# Mutating a minibinder against a Deinococcus antitoxin domain

The target was an antitoxin Xre/MbcA/ParS toxin-binding domain-containing protein from an unclassified Deinococcus.

Target sequence: MPADPNPQPNPDLVNTLPVVVHLLDAQQITTEQQATLLGLPIRIVTRARHGHLPDRLEPDQIVRMSWAVHLHVNLHRLYAEPVADTWMTRPNGRHPFDGQPPLHYVLEHGIPGLMAVNNLLLSDLADYPTTTLAERTAAATFTLTINADLTAWNQPTAKPHTDT

Starting minibinder, 81 residues: DDDDRRRRRRADDDDDGDDFERRLKRFESHLRSDYGILFKFFKKAADDSGDDEDAEDFFKAFASLLILYMRFYPQYFLFPP

Predicted starting complex, target first:
């Protein structure tokens, strides 16, 4: 009864790194800044830009990559491309940026910074309410079905359940 | 293109007598828009990197990108406006 003598990590997620690097390039984020944002050595970022994959990624690096992709989608939902691709690097007067670029906040705070910026953008997106609670509940159920189908983890996903 | 995406998020002028089903179609359109944003950028990045001719690797990387994106997707729809 082997305990998985040949562990099967998620090698496919390593193959997303070049794309993540390219989306950060599009946002005017420098290689050094990308390395800090993703928790990677600079050389790994440089090599990934040219299609050369590392052997593996640590869990926190994968989490950072996921939030970077969400950042890209959220910005491009909110803004036309010229604004979406400069938003991270432009000084921003909103709390918590207080005149610094949002990128500066992310680089200073790591994963909590990535989450905070994404949550702020999600709050901005919610200011366009085209849905009711029933629609959002149905959407959450649909999204969980897609997650179960896409991940191949076969991990049971509890249906969203609003405990009021 | 981005303006069209924003208009699509808001537009629905048909009422076929099932309000819930119509609203669910709008949510599905949002998800397709998210895929569209990611696919368009992914394809542009692949084209900019030169002669990337391995279609299998292209689709595996894109599928992995979708898995990476969907990891936190429910959070977007569990937060009330």
């Amino acid at each position: 009864m082997p305990a998985d003598p040949n562990p099967q990590p998620n090698p496919d997620l390593v193959n997303t790194l070049p794309v993540v690097v390219h989306l950060l390039d599009a946002q005017q984020i420098t290689t050094e800044q990308q390395a800090t944002l993703l928790g990677l050595p600079i050389r790994i970022v440089t090599r990934a830009r040219h299609g050369h994959l590392p052997d593996r990624l640590e869990p926190d690096q994968i989490v950072r990559m996921s939030w970077a992709v969400h950042l890209h989608v959220n910005l491009h939902r909110l803004y036309a491309e010229p604004v979406a691709d400069t938003w991270m690097t432009r000084p921003n007067g909103r709390h918590p940026f207080d005149g610094q670029p949002p990128l500066h906040y992310v680089l200073e705070h790591g994963i909590p910074g990535l989450m905070a910026v994404n949550n702020l953008l999600l709050s901005d997106l919610a200011d366009y309410p085209t849905t009711t609670l029933a629609e959002r509940t149905a959407a959450a159920t649909f999204t969980l079905t897609i997650n179960a189908d896409l991940t191949a983890w076969n991990q049971p996903t509890a249906k969203p359940h609003t405990d009021t | 293109d981005d303006d069209d995406r924003r208009r699509r998020r808001r537009a629905d002028d048909d009422d076929d007598g099932d309000d819930f089903e119509r609203r669910l179609k709008r949510f599905e359109s949002h998800l397709r828009s998210d895929y569209g944003i990611l696919f368009k950028f992914f394809k542009k990045a692949a084209d900019d990197s030169g002669d990337d001719e391995d279609a299998e690797d292209f689709f595996k990387a894109f599928a992995s990108l979708l898995i990476l994106y969907m990891r936190f997707y429910p959070q977007y729809f569990l937060f009330p406006p």

Every structure and binding effect described here is a computational prediction, not a measurement.

## H30->E/K60->S/S64->K/F72->L

The interface after H30->E/K60->S/S64->K/F72->L was predicted to be about as stable as before, so the starting design remained the current lead. In the binder's second helix, E30 lost the histidine's hydrogen bond to target R77, despite its complementary charge. In the third helix, K64 only grazed target D12 and N15, where serine had made hydrogen bonds, and position 60 stayed peripheral. L72 still lay against target S66 and W67 but no longer reached V63. The binder also shifted, and the contacts do not explain why these losses cost so little.

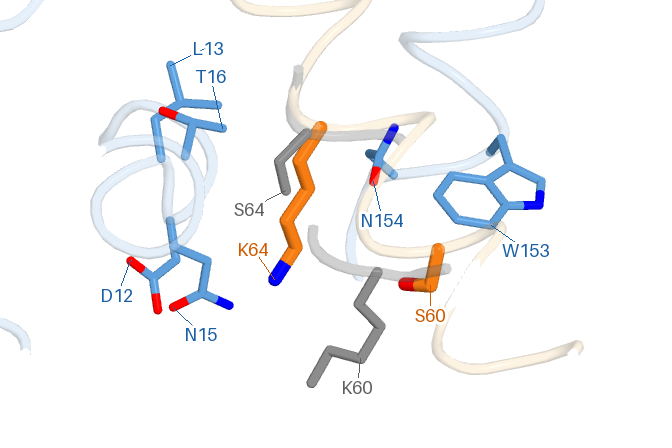
S64->K and K60->S near target D12, L13, N15, T16 and W153, with old side chains in gray, new ones in orange and target residues in blue. Only one of the repeated predictions is pictured each time, with dashes for its possible hydrogen bonds; the discussion ignores those that don't recur across predictions.

## D34->A/Y69->F/Y76->Q

On this prediction, D34->A/Y69->F/Y76->Q made binding stronger, and the variant became the current lead. A34, in the second helix, gave up a salt bridge to target R77 but stayed against V73. F69, in the third, kept the tyrosine's contacts with target V69, H70 and V73, including a backbone hydrogen bond to H70. Q76 lost hydrogen bonds to target H70 and N74 while still touching L122.

The binder settled differently, with its S29 now bonding to target R77, and lost contacts with target E135, A138 and F142. Less polar groups may suit the valine patch, though no single mutation can take the credit.

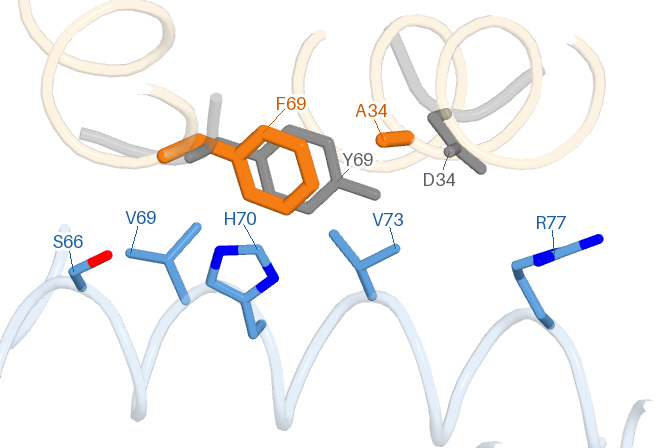
Y69->F and D34->A beside target S66, V69, H70, V73 and R77.

## H30->I/F77->H

Against the target, the H30->I/F77->H variant was predicted to perform far worse than the current lead. It could not be placed reliably, so its contacts are unknown. Isoleucine cannot make the side-chain hydrogen bond that binder H30 had formed with target R77, although losing that bond had been tolerated in the first variant. Binder F77 had no consistent target contact, so any harm from replacing it may have been indirect.

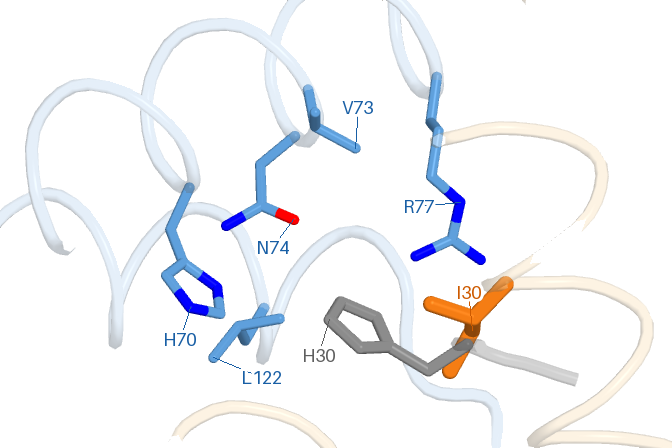
H30->I with target H70, V73, N74, R77 and L122.

## L68->Q/F77->M

Carrying L68->Q/F77->M, the binder was expected to attach far less firmly, and no trustworthy complex emerged. Binder L68, in the third helix, had rested against target M65 and S66, with its backbone bonded to S66. Glutamine would put a polar amide into that snug site, plausibly without a partner. F77 changed here too, however, so the blame cannot be assigned.

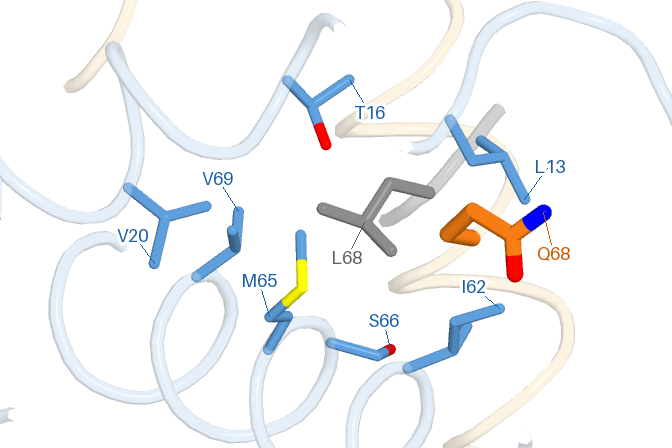
L68->Q, laid onto the earlier design's pose, among target L13, I62, M65, S66 and V69.

## L38->M/L68->I/F69->R/F77->W

The modelled interface after L38->M/L68->I/F69->R/F77->W was far less stable, with no dependable binding geometry. Binder L38 and F69 had together covered target V69 and V73 from neighbouring helices. Arginine would bring a charge onto that hydrophobic patch, which makes it the most obvious suspect. The other mutations kept nonpolar side chains but altered their shapes, and could also have contributed.

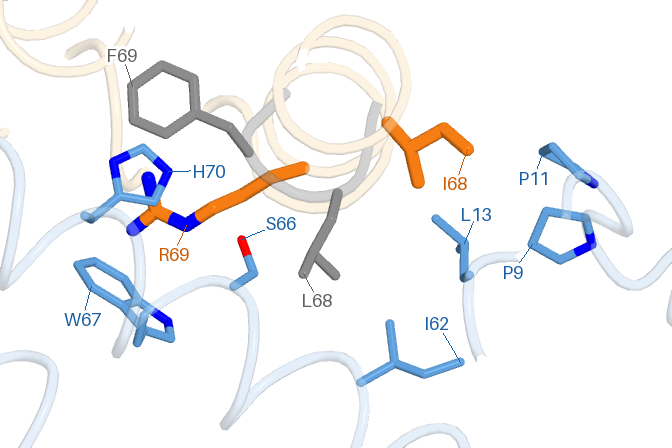
L68->I and F69->R, laid onto the earlier design's pose, near target L13, I62, S66, W67 and H70.

## L38->A/F41->T

The prediction for L38->A/F41->T was much weaker binding, and the binder's position was uncertain. Both residues sat on the same face of its second helix, L38 against target V69 and V73, and F41 among target H22, L23, A26 and H72. Shrinking both probably stripped away much of the nonpolar surface that filled the space between those target helices.

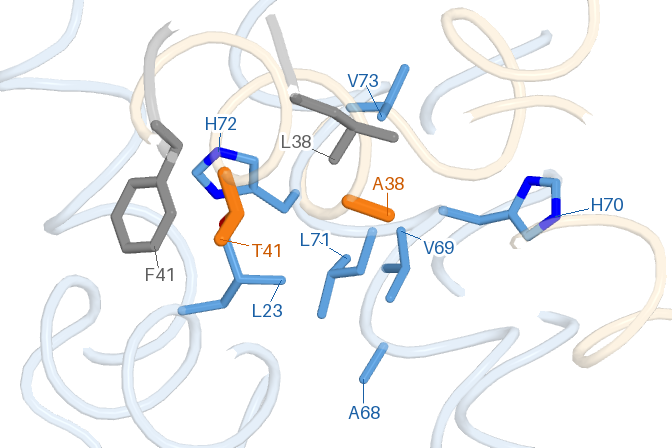
F41->T and L38->A, laid onto the earlier design's pose, with target L23, V69, H72 and V73.

## I37->Q/L68->F

The I37->Q/L68->F variant fared far worse than the current lead in the calculation, which found no convincing placement. Binder I37 had leaned on target H76 and R77, and glutamine would offer them less hydrophobic surface. Phenylalanine kept position 68 nonpolar, but its broad, rigid ring may not fit where leucine had met target M65 and S66.

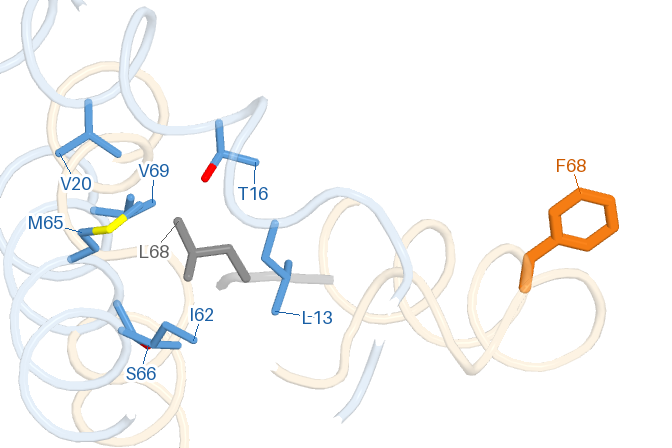
L68->F, laid onto the earlier design's pose, among target L13, T16, I62, M65, S66 and V69.

## L38->K/K60->N/I67->V/F72->A

With L38->K/K60->N/I67->V/F72->A, the binder was predicted to hold on far less firmly, and its orientation was unresolved. Lysine would bring a charge to target V69 and V73, while alanine removed the ring that had covered target I62, V63 and S66. Either could be costly. The other changes looked milder, trimming binder I67 next to target L13 and replacing a lysine that only brushed target N15.

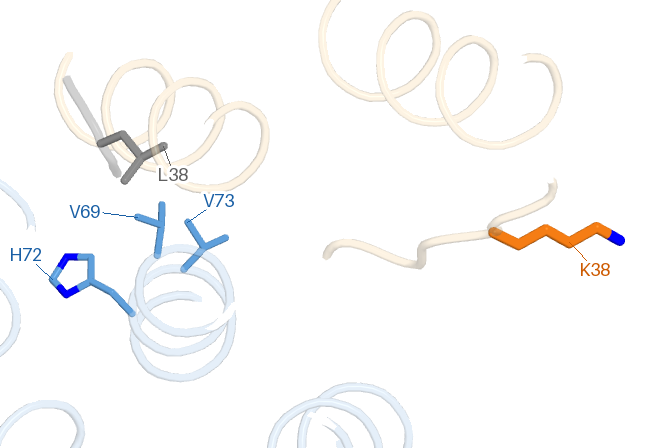
L38->K, laid onto the earlier design's pose, facing target V69, H72 and V73.

## A45->V/S64->N

After A45->V/S64->N, the computed interface was more stable, and this variant became the current lead. Valine, in the second helix, reached target H22, which alanine had not consistently touched in the preceding lead. N64 kept the serine's hydrogen bond to target N15 and restored one to the D12 backbone, as a longer side chain with both donor and acceptor can.

Elsewhere, binder H30 gained a hydrogen bond to target N74, and binder K44 formed a salt bridge with target E81. Both modest enlargements plausibly helped, but they were not tested separately.

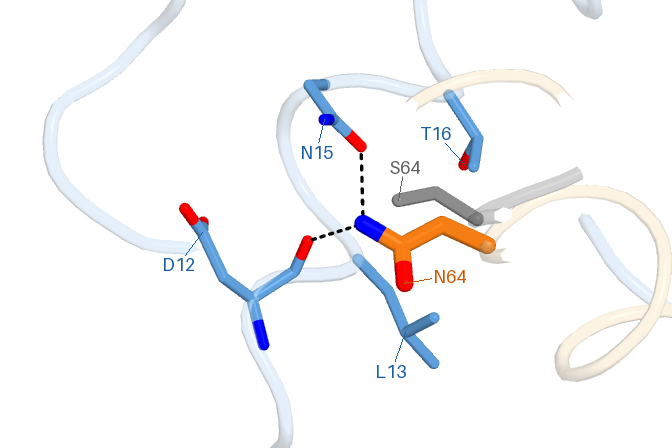
S64->N beside target D12, L13, N15 and T16.

## R26->L/H30->R/L65->I

By this prediction, R26->L/H30->R/L65->I weakened binding, and the mutations were dropped. Binder H30 had hydrogen-bonded to target N74 and R77, whereas R30 lost those bonds and put a positive charge close to R77. The binder shifted, and its S29 let go of R77 as well. L26 lost the arginine's faint contact with target L122 and A126, while I65 kept target V19 and V69 and added T16. Charge repulsion seems the likeliest explanation.

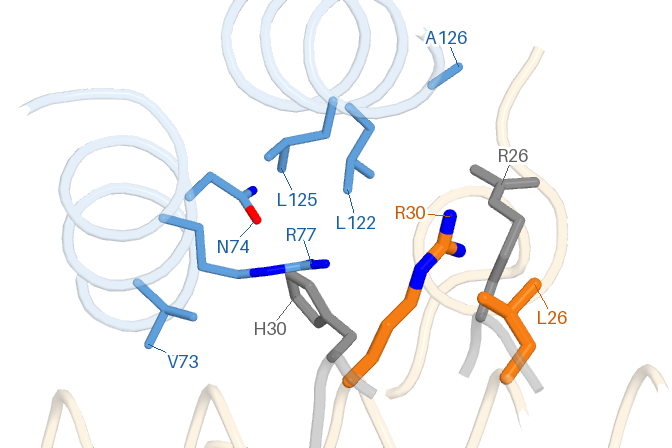
H30->R and R26->L with target V73, N74, R77, L122 and A126.

## L38->P/F69->Y

The L38->P/F69->Y variant was predicted to do far worse against the target than the current lead, and gave no reliable complex. Tyrosine at binder position 69 had been compatible with target V69, H70 and V73 in the starting design, so suspicion falls mainly on proline. It would remove the leucine's cover of the target valines and, lacking a backbone NH, probably distort the second helix.

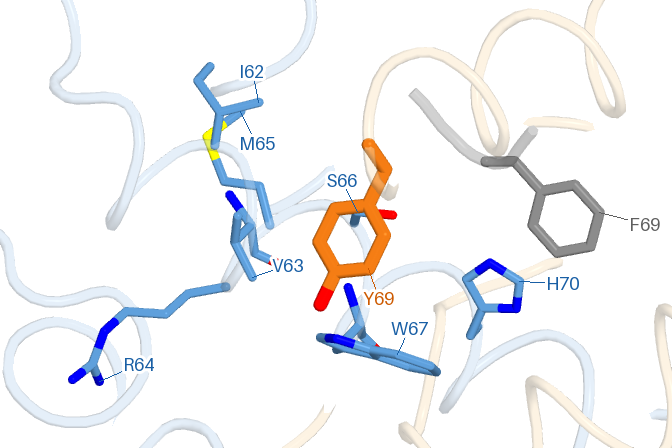
F69->Y, laid onto the earlier design's pose, near target V63, M65, S66, W67 and H70.

## L68->A/F69->L/Y73->F

Bearing L68->A/F69->L/Y73->F, the binder was expected to grip much more loosely, and could not be positioned with any certainty. Its L68, F69 and Y73 had lined the target helix running from M65 through H70 to V73. All the replacements were hydrophobic, but the smaller side chains at 68 and 69 probably left gaps, suggesting that shape matters here as well as hydrophobicity.

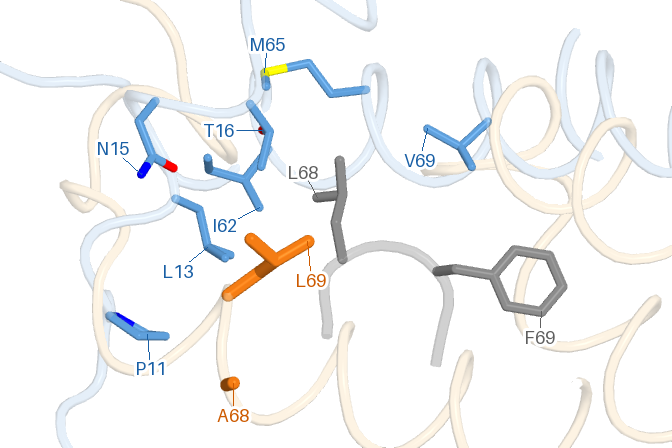
L68->A and F69->L, laid onto the earlier design's pose, with target L13, T16, I62, M65 and V69.

## L38->M/F42->A/F72->E

The interface following L38->M/F42->A/F72->E was modelled as far less stable, without a credible arrangement of the two chains. Alanine removed the ring that binder F42 had set against target V19, and glutamate replaced the one against target V63, S66 and W67 with a charge. With two aromatics gone, the result says little about methionine at binder position 38.

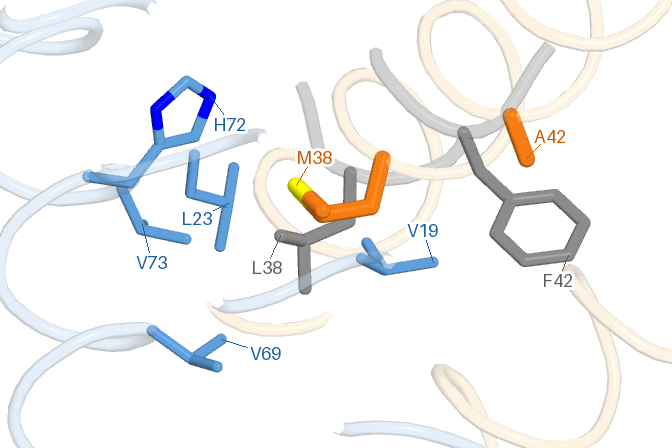
L38->M and F42->A, laid onto the earlier design's pose, facing target V19, L23, V69, H72 and V73.

## D4->E/A61->I/Y73->L/P80->F

In the prediction, D4->E/A61->I/Y73->L/P80->F strengthened binding, and the variant became the current lead. Binder P80, in the terminal loop, had made no lasting contact, but phenylalanine lay across target N119, L122 and S123. That added surface is the most plausible source of the gain, although it was not isolated.

I61 skimmed target V19 as well as N15 and T16, L73 drew back from target H70, and E4, in the first helix, still made no steady contact. Binder L68 also reached target V69, while H30 lost its bond to target N74.

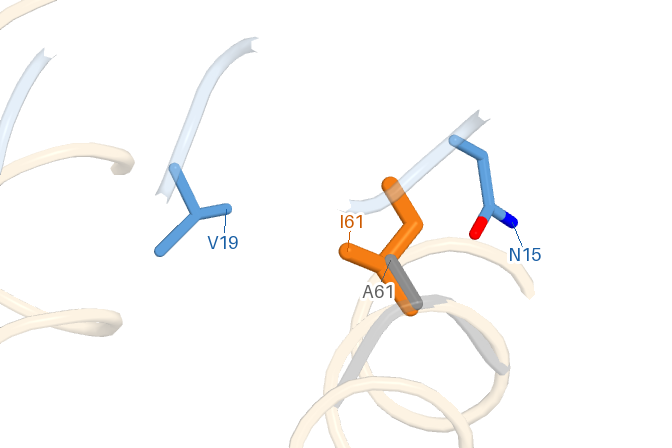
A61->I near target N15 and V19.

## S33->T/F41->Y/L65->E/L68->F

Against the target, S33->T/F41->Y/L65->E/L68->F was computed to perform far worse than the current lead, with no well-defined docking. Glutamate would place a charge where binder L65 had touched target V19. Tyrosine added a hydroxyl to the ring enclosed by target H22, L23, A26 and H72, and position 68 again received a bulkier side chain. Threonine beside target R77 looked the gentlest change, but the effects cannot be separated.

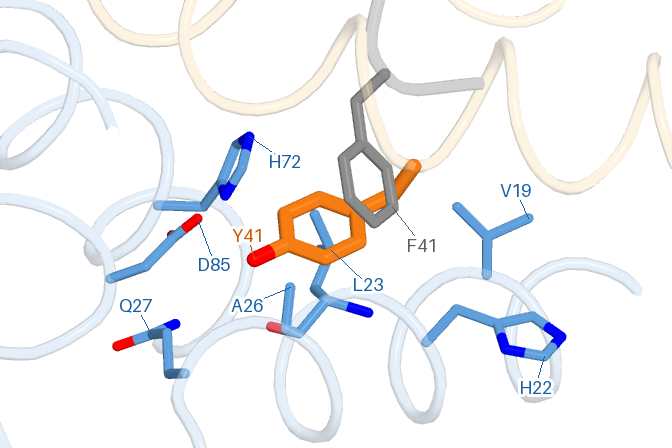
F41->Y, laid onto the earlier design's pose, among target V19, H22, L23, A26 and H72.

## What the predictions favor

The best design carried D4->E/D34->A/A45->V/A61->I/S64->N/Y69->F/Y73->L/Y76->Q/P80->F. It was predicted to bind far better than the starting design, with a confidently modelled interface.

Final sequence: DDDERRRRRRADDDDDGDDFERRLKRFESHLRSAYGILFKFFKKVADDSGDDEDAEDFFKIFANLLILFMRFLPQQFLFFP

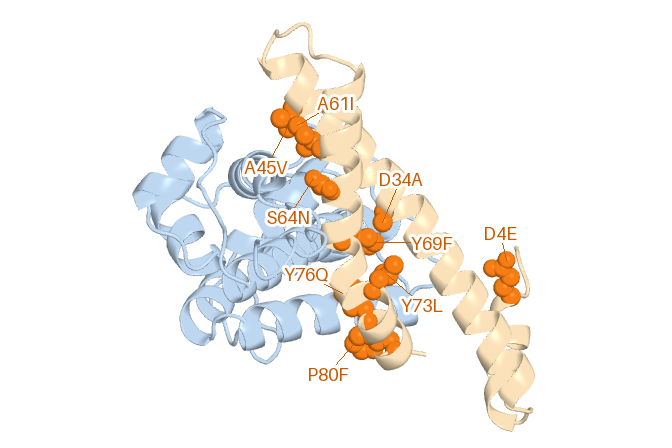
The whole final complex, with the target in pale blue, the binder in pale orange and side chains that differ from the start as orange spheres.

The predictions favored a closely fitted hydrophobic core. Binder A34, L38 and F69 covered the target's V69/V73 patch, L68 met M65 and S66, and F72 lay against V63, S66 and W67. Binder F41, F42, V45 and L65 covered the neighbouring target helix from V19 to A26. Leucine at 38 and 68 and phenylalanine at 41 look most worth keeping, since every variant that replaced one fared far worse, though always alongside other mutations.

Around that core, the models favored uncharged hydrogen-bonding side chains: binder S29 and H30 for target R77, N64 for D12 and N15, and Q76 for H70. Extra nonpolar reach at the edges, from binder V45 to target H22 and binder F80 to target L122, also accompanied predicted gains.

The changes to avoid, on these predictions, are charges or large size changes in the core, proline within the second helix, and a positive charge facing target R77.